# The binding surface of dynein light chain roadblock

A glutamate stood out on the coral (Scleractinia) dynein light chain roadblock: it sat on a strand beside a largely nonpolar surface, and two arginines of the starting binder converged on it. That binder, a helical miniprotein of 80 residues, was altered in steps, each made on the best design so far, the current lead, and compared with it. All structures and binding outcomes described here came from computational prediction, not from measurement.

Target sequence, possibly one domain of the protein: MAERATGEVKDVLKRIEDHENVVGVIIVDKDGQAIHSTLDAMETSYYIQHCSTLTAIARSTIRETDPTDDIQFFRIRTKKFEIMLAPERDYLLIVLQNIKTAGKFP

Starting binder: SISRFFARLFERALRGGLEEAREALEEARRYIESTGSPELRSAADRIVRRAEGSDDKLEVDILLALFYIVAIADERRRRQ

In silico complex, binder last:
């Protein structure tokens, strides 16, 4: 995949990256490859592997409950940060944001 | 083109607040109603509904980015 993201897509993603306390943005394609990542190669691979697995399990759980339903968006809060997962079609967008303690989120 | 329209729209939305981002998504959905494939229109409806249920500006901006990525992919598939 030589030309993953166009310049326009990268500009849009940069605005997400500039959000307060966002520390990582990763886009995964249908082949499990990073189209875009703000993290180093090791961290990128780590989060793709685990977040893809989490998404698959969540999807299976929802479909077992109602086979006509599907996961659209979910958030996982840890001690350190919040992981936001947005699957759509063959893409998965992963955003990592530190836990805020000051003020309300805009 | 879809990509230029969305780039301008997305840039405006990210400068604004939560309501501006929601309006941008609805405007994008209306734009592809006449130009997008059935698959893109279905994805757009799902994304707009998800954004309507969110009070988190970052979540909505993520949905805007997702919309853009799906729209670009749809345009490229239709050109093949």
């Amino acid at each position: 995949m030589a030309e993953r993201a166009t310049g326009e897509v990268k500009d849009v993603l940069k605005r997400i990256e500039d959000h307060e306390n966002v520390v990582g943005v990763i886009i995964v394609d249908k082949d499990g490859q990073a189209i875009h990542s703000t993290l180093d190669a090791m961290e990128t691979s780590y989060y793709i592997q685990h977040c893809s697995t989490l998404t698959a399990i969540a999807r299976s759980t929802i479909r077992e409950t109602d086979p006509t339903d599907d996961i659209q968006f979910f958030r996982i809060r840890t001690k350190k940060f919040e992981i936001m997962l947005a699957p759509e079609r063959d893409y998965l967008l992963i955003v990592l944001q530190n836990i805020k303690t000051a003020g309300k989120f805009p | 083109s879809i990509s230029r329209f969305f780039a301008r729209l997305f840039e405006r939305a990210l400068r604004g607040g939560l309501e501006e981002a929601r309006e941008a998504l609805e405007e994008a959905r209306r734009y592809i109603e006449s130009t997008g494939s059935p698959e893109l229109r279905s994805a757009a409806d799902r994304i707009v509904r998800r954004a309507e249920g969110s009070d988190d500006k970052l979540e909505v901006d993520i949905l805007l980015a997702l919309f853009y990525i799906v729209a670009i992919a749809d345009e490229r598939r239709r050109r093949q």

The glutamate was target E88, and its partners were R46 and R50 on binder helix 3. Binder helix 4 lay across the target's strands, with I62 against target F73, M84, L93 and V95. Binder helix 1 ran alongside the target helix bearing E8, V12 and R15.

## The strand face and the flanking target helix

The first step changed R to K at position 50 and L to F at position 63, and the design was predicted to bind far more tightly. On helix 3, lysine kept the arginine's salt bridge to target E88, its packing on Q72 and its hydrogen bond to the P87 backbone, losing the one to the Q72 backbone. On helix 4, phenylalanine reached target F73, which leucine had not steadily touched. Aromatic packing was a plausible source of the gain, although neither substitution was tested alone. Both entered the current lead.

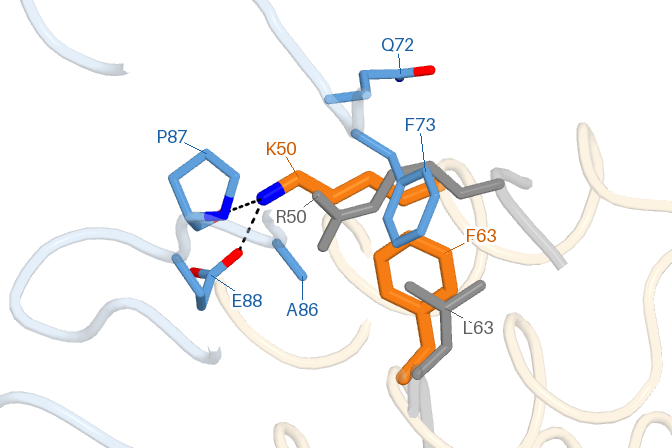
R to K at position 50 and L to F at position 63, with old side chains in gray, new ones in orange, and target residues, including Q72, F73 and E88, in blue. Only one of the repeated predictions is pictured each time, with dashes for its possible hydrogen bonds; the text goes by what most predictions agree on, which may be fewer bonds.

Replacing R with E at position 76, far along helix 4, was computed to be unfavorable. The arginine had only grazed target A2 and T6, and the glutamate only grazed A2 and A5. Such marginal contacts did not explain the result, and the arginine stayed.

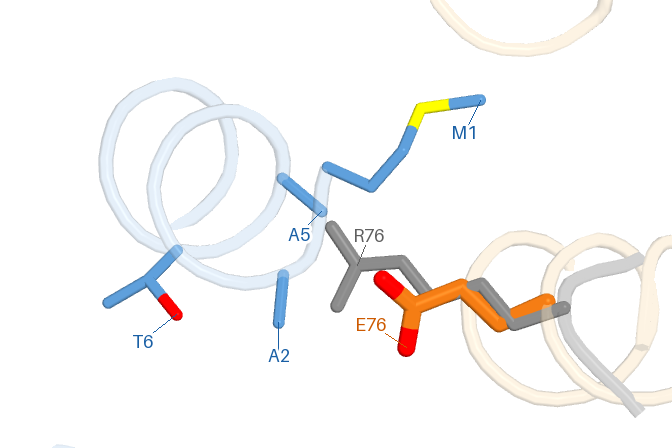
R to E at position 76, near target A2, A5 and T6.

On helix 1, A to L at position 7 together with E to L at position 11 was predicted to be harmful. Binder L7 reached target E8, where alanine had made no steady contact. Binder L11 lay against target D11 and V12, but the glutamate's salt bridge to target R15 was gone. The added packing may have been poor compensation for that charge pair, and both leucines were dropped.

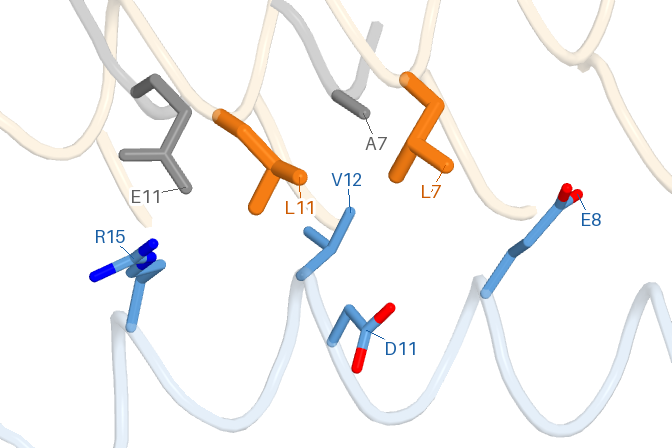
A to L at position 7 and E to L at position 11, with target E8, D11, V12 and R15.

Predicted affinity was lower with K to A at position 50 and L to Q at position 58. Alanine still touched target Q72 but could neither pair with E88 nor bond to the P87 backbone. Near the start of helix 4, glutamine kept the contact with target M84 and hydrogen-bonded to Q97, while giving up the leucine's packing on H19 and V22. Either loss could have been responsible, and neither substitution was retained.

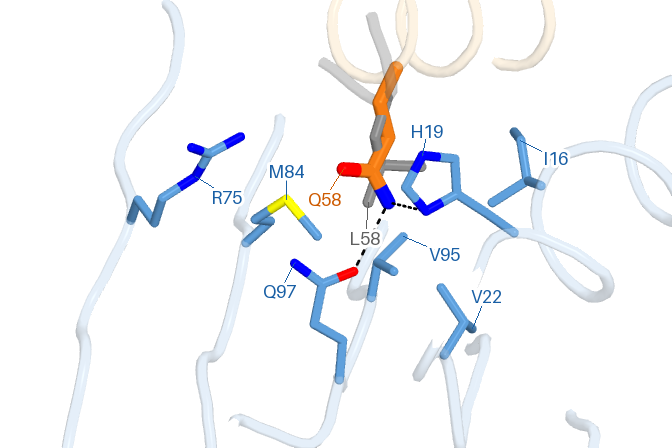
L to Q at position 58, among target H19, V22, M84 and Q97.

The next step, D to L at position 61 with I to M at position 62, was expected to hurt badly. On helix 4, the aspartate had hydrogen-bonded to target H19, and the isoleucine had nestled among I16, F73, M84, L93 and V95. The variant could not be placed on the target with confidence, so its contacts were unknown. Removing a polar anchor while reshaping a central side chain may have cost too much, and the current lead stood.

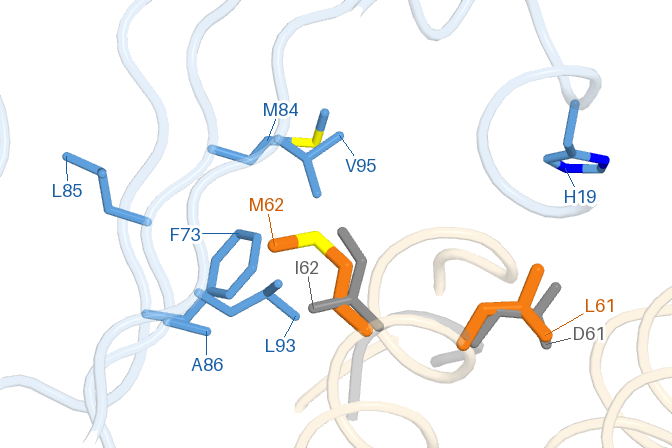
D to L at position 61 and I to M at position 62, with target H19, F73, M84, L93 and V95.

## Around target Y91 and R15

Changing S to T at position 37 and A to R at position 73 was predicted to be helpful. Position 37, in a loop, made no steady target contact with either side chain. On helix 4, alanine had scarcely reached target Y91, whereas arginine hydrogen-bonded to it and lay against I35. A long side chain with a polar tip seemed suited to this edge of the site, though the threonine's share was not separated out. Both were carried forward.

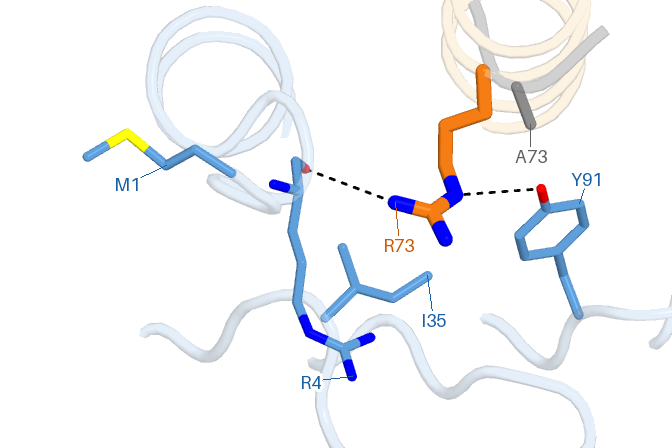
A to R at position 73, beside target I35 and Y91.

With I to A at position 69, the binder was predicted to bind much more weakly. This helix 4 isoleucine had packed against target V9, V12 and I27, bridging the target's helix and strand face. Alanine merely brushed I27 and Y91, probably leaving a nonpolar hollow unfilled, and the isoleucine was kept.

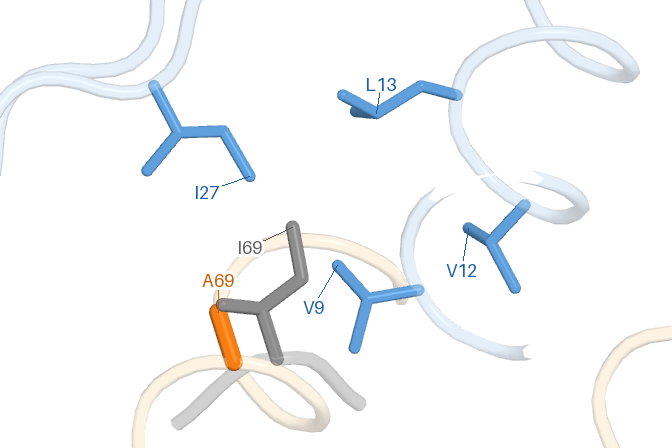
I to A at position 69, facing target V9, V12 and I27.

The substitution of E to W at position 11 was computed to be strongly unfavorable. Tryptophan rested on target R15 in place of the salt bridge. An aromatic ring can interact well with arginine, but here it appeared to be no replacement for a negative charge, and it was rejected.

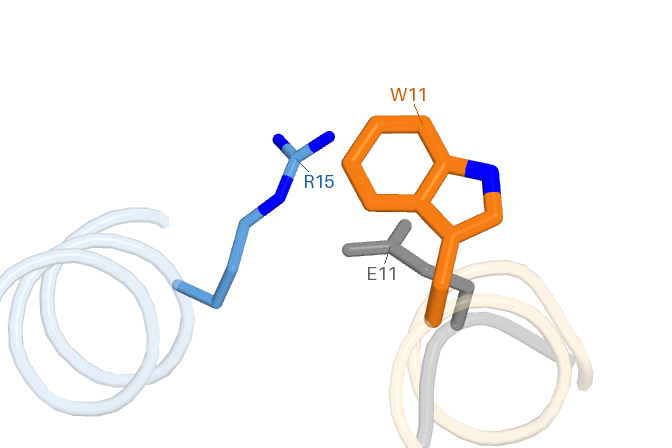
E to W at position 11, next to target R15.

Exchanging L for I at position 66 was predicted to be harmless, with no clear gain. Both isomers packed from helix 4 onto target E88 and L93, suggesting that this spot tolerated a shift in branching. The current lead kept its leucine.

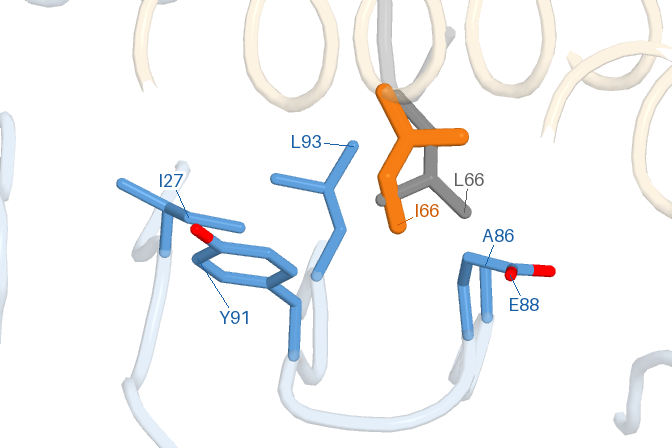
L to I at position 66, with target A86, E88 and L93.

Predicted affinity was far lower after F to L at position 63 and R to A at position 73, both returns to starting residues. Leucine still touched target F73, and alanine touched Y91, but the hydrogen bond to Y91 and the contact with I35 disappeared. This agreed with the earlier gains without showing which position mattered more. Both larger residues remained.

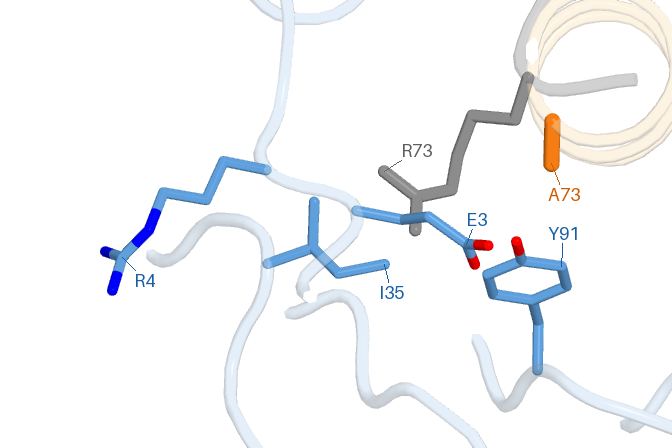
R to A at position 73, near target I35 and Y91.

## The packing of helices 1 and 4

Substituting V with P at position 70 was expected to hurt. Valine had packed on target Y91, while proline made no steady contact and the binder shifted on the target. Binder F10 left target V12 and R15, and like charges drew close: binder E11 to target D11, and binder R15 to target R15. Proline lacks the backbone hydrogen-bond donor that a helix needs and may have distorted helix 4. It was not adopted.

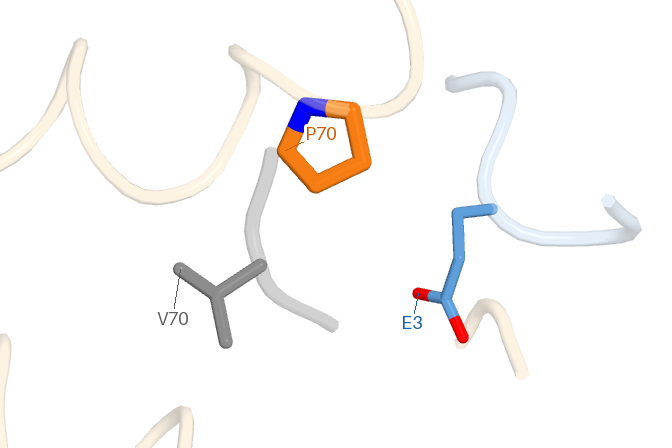
V to P at position 70, with the old binder laid onto the new pose and target E3 drawn.

E to V at position 11 was predicted to be very harmful. Valine touched target R15 without pairing with its charge, and neighboring binder F10 lost its hold on target R15 and I16. Leucine, tryptophan and valine had each forfeited the same salt bridge, which pointed to charge rather than size as the requirement. The glutamate stayed.

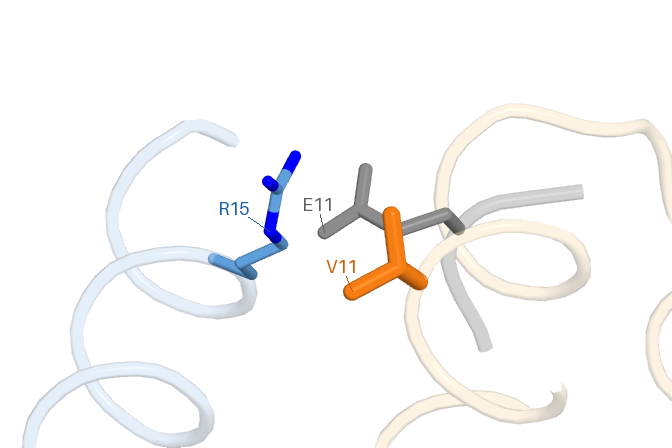
E to V at position 11, against target R15.

The change of I to Y at position 72 gave a much lower predicted affinity. From helix 4, isoleucine had packed on target A5 and E8; tyrosine packed on A5 and V9 and hydrogen-bonded to T6. Meanwhile binder S3 lost its hydrogen bond to target E8, and binder F10 its packing on R15 and I16. The bulky ring may have disturbed the seating of helix 1, and it was discarded.

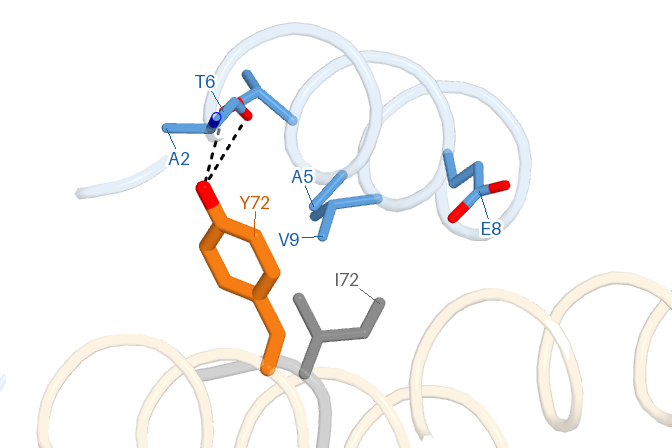
I to Y at position 72, along target A5, T6, E8 and V9.

## Target E88 and the margins of the site

Combining R to H at position 46 with L to F at position 58 was computed to be highly unfavorable. Histidine, shorter and mostly neutral, touched and hydrogen-bonded to target E88 but lost the salt bridge. Phenylalanine extended the leucine's packing on target H19 and M84 to I16, V22, V95 and Q97, while binder D61 lost its packing on H19. Lost charge, crowding or both could have outweighed the wider contact. Neither substitution was kept.

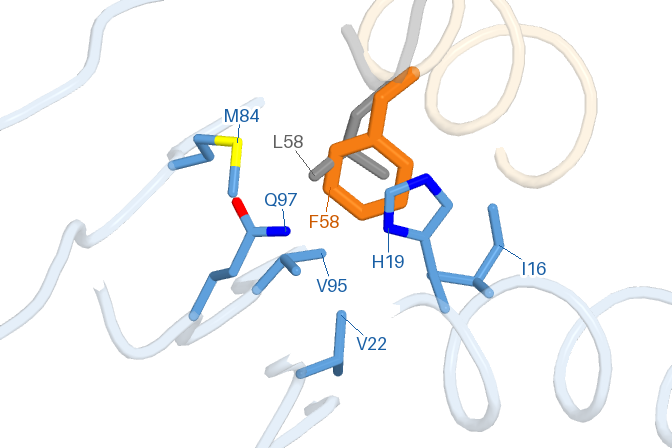
L to F at position 58, among target I16, H19, V22, M84, V95 and Q97.

On its own, R to Q at position 46 was predicted to weaken binding greatly. Arginine had packed on target E88 and formed a salt bridge with it, despite lying near the like charge of target R89. Glutamine hardly reached E88. As with histidine, the missing charge pair was a likely cause, and the arginine was retained.

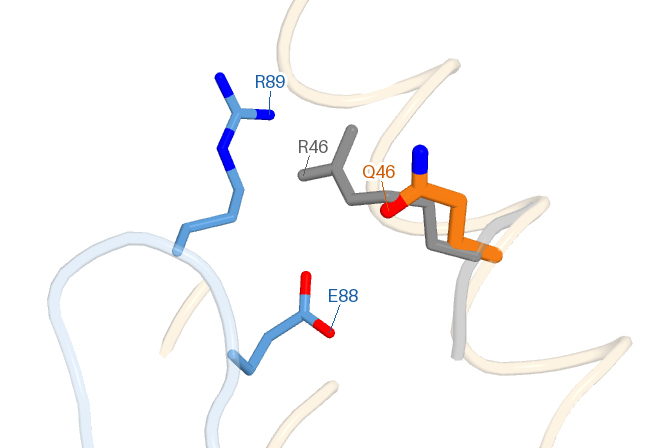
R to Q at position 46, beside target E88 and R89.

F to L at position 63 with A to V at position 65 was expected to hurt considerably. Leucine kept only a glancing contact with target F73. Valine, also on helix 4, added target L13 and L93 to the alanine's contact with I16, but binder D61 lost its hydrogen bond to target H19. The loss of the ring or the extra bulk in a close fit may have been responsible, and the current lead was unchanged.

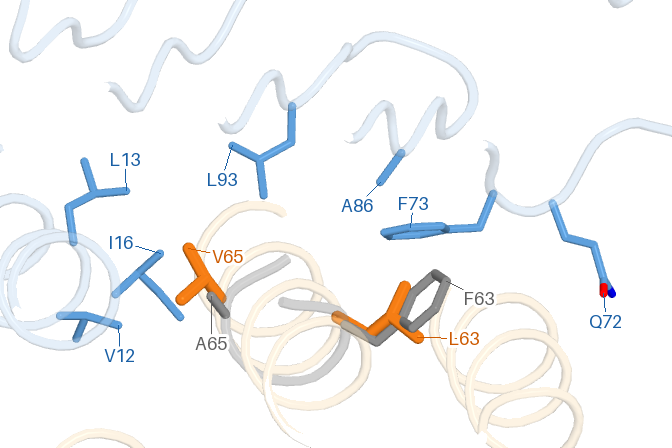
F to L at position 63 and A to V at position 65, with target L13, I16, F73 and L93.

R to E at position 76, now made on a lead carrying T37 and R73, was computed to be favorable. In this setting the arginine had packed on target A5 and formed a salt bridge with E8, and glutamate kept only the A5 contact. Binder I72 gained packing on target V9, while binder R79 came near the like charge of target R4. These contacts did not readily explain the gain. Glutamate might have paired with binder R73, one helical turn away, which would fit the opposite result before that arginine was present. The substitution joined the current lead.

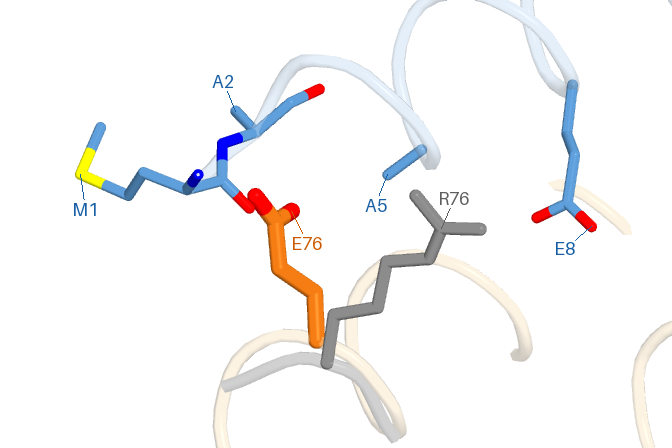
R to E at position 76, near target A2, A5 and E8.

With A to L at position 7 and L to M at position 14, both on helix 1, the design was predicted to bind more weakly. Position 7 made no steady target contact before or after, and methionine packed on target R15 as leucine had. Elsewhere, packing lapsed between binder R46 and target E88, binder I69 and target V12, and binder I72 and target V9. The local contacts gave no clear reason, and the pair was set aside.

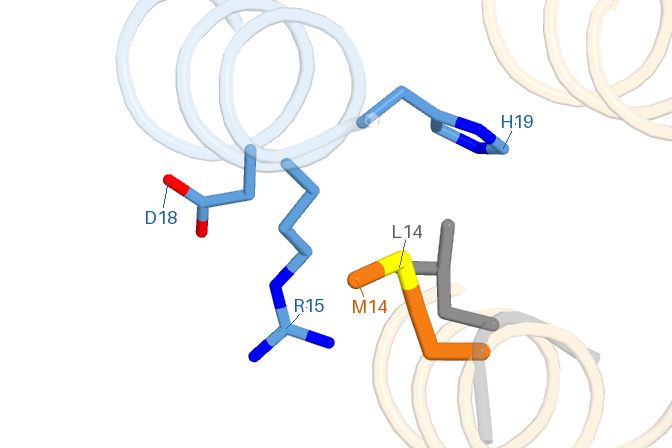
L to M at position 14, near target R15, D18 and H19.

## What the target wanted from a binder

The best design carried S to T at position 37, R to K at position 50, L to F at position 63, A to R at position 73 and R to E at position 76. It was predicted to bind far more tightly than the starting binder, with a confidently modelled interface.

Best design: SISRFFARLFERALRGGLEEAREALEEARRYIESTGTPELRSAADRIVRKAEGSDDKLEVDIFLALFYIVAIRDEERRRQ

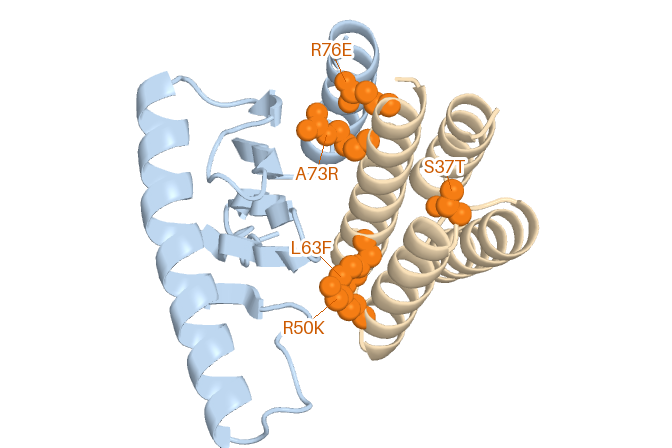
The whole final complex, with the target in pale blue, the binder in pale orange and side chains that differ from the start as orange spheres.

The predictions favored a nonpolar face on helix 4 bordered by matched charges. Single substitutions gave the clearest evidence: for an acidic residue at binder position 11 facing target R15, a long basic one at position 46 facing target E88, and a substantial aliphatic one at position 69 against target V9, V12 and I27. Isoleucine was preferred to tyrosine at position 72, while position 66 accepted leucine or isoleucine.

Paired substitutions lent weaker support to an aromatic ring at position 63 against target F73, arginine at position 73 beside target I35 and Y91, and lysine at position 50 near target E88. They likewise favored keeping binder L58, D61, I62 and A65 over the surface running from target I16 and H19 to M84 and V95. Glutamate at position 76 was favored only in the design already carrying T37 and R73.

The predictions argued against trading the salt bridges for neutral contacts, shrinking position 69 and placing proline at position 70 within helix 4. They also argued against adding bulk simply to touch more of the target, since wider contact repeatedly came with lower predicted affinity.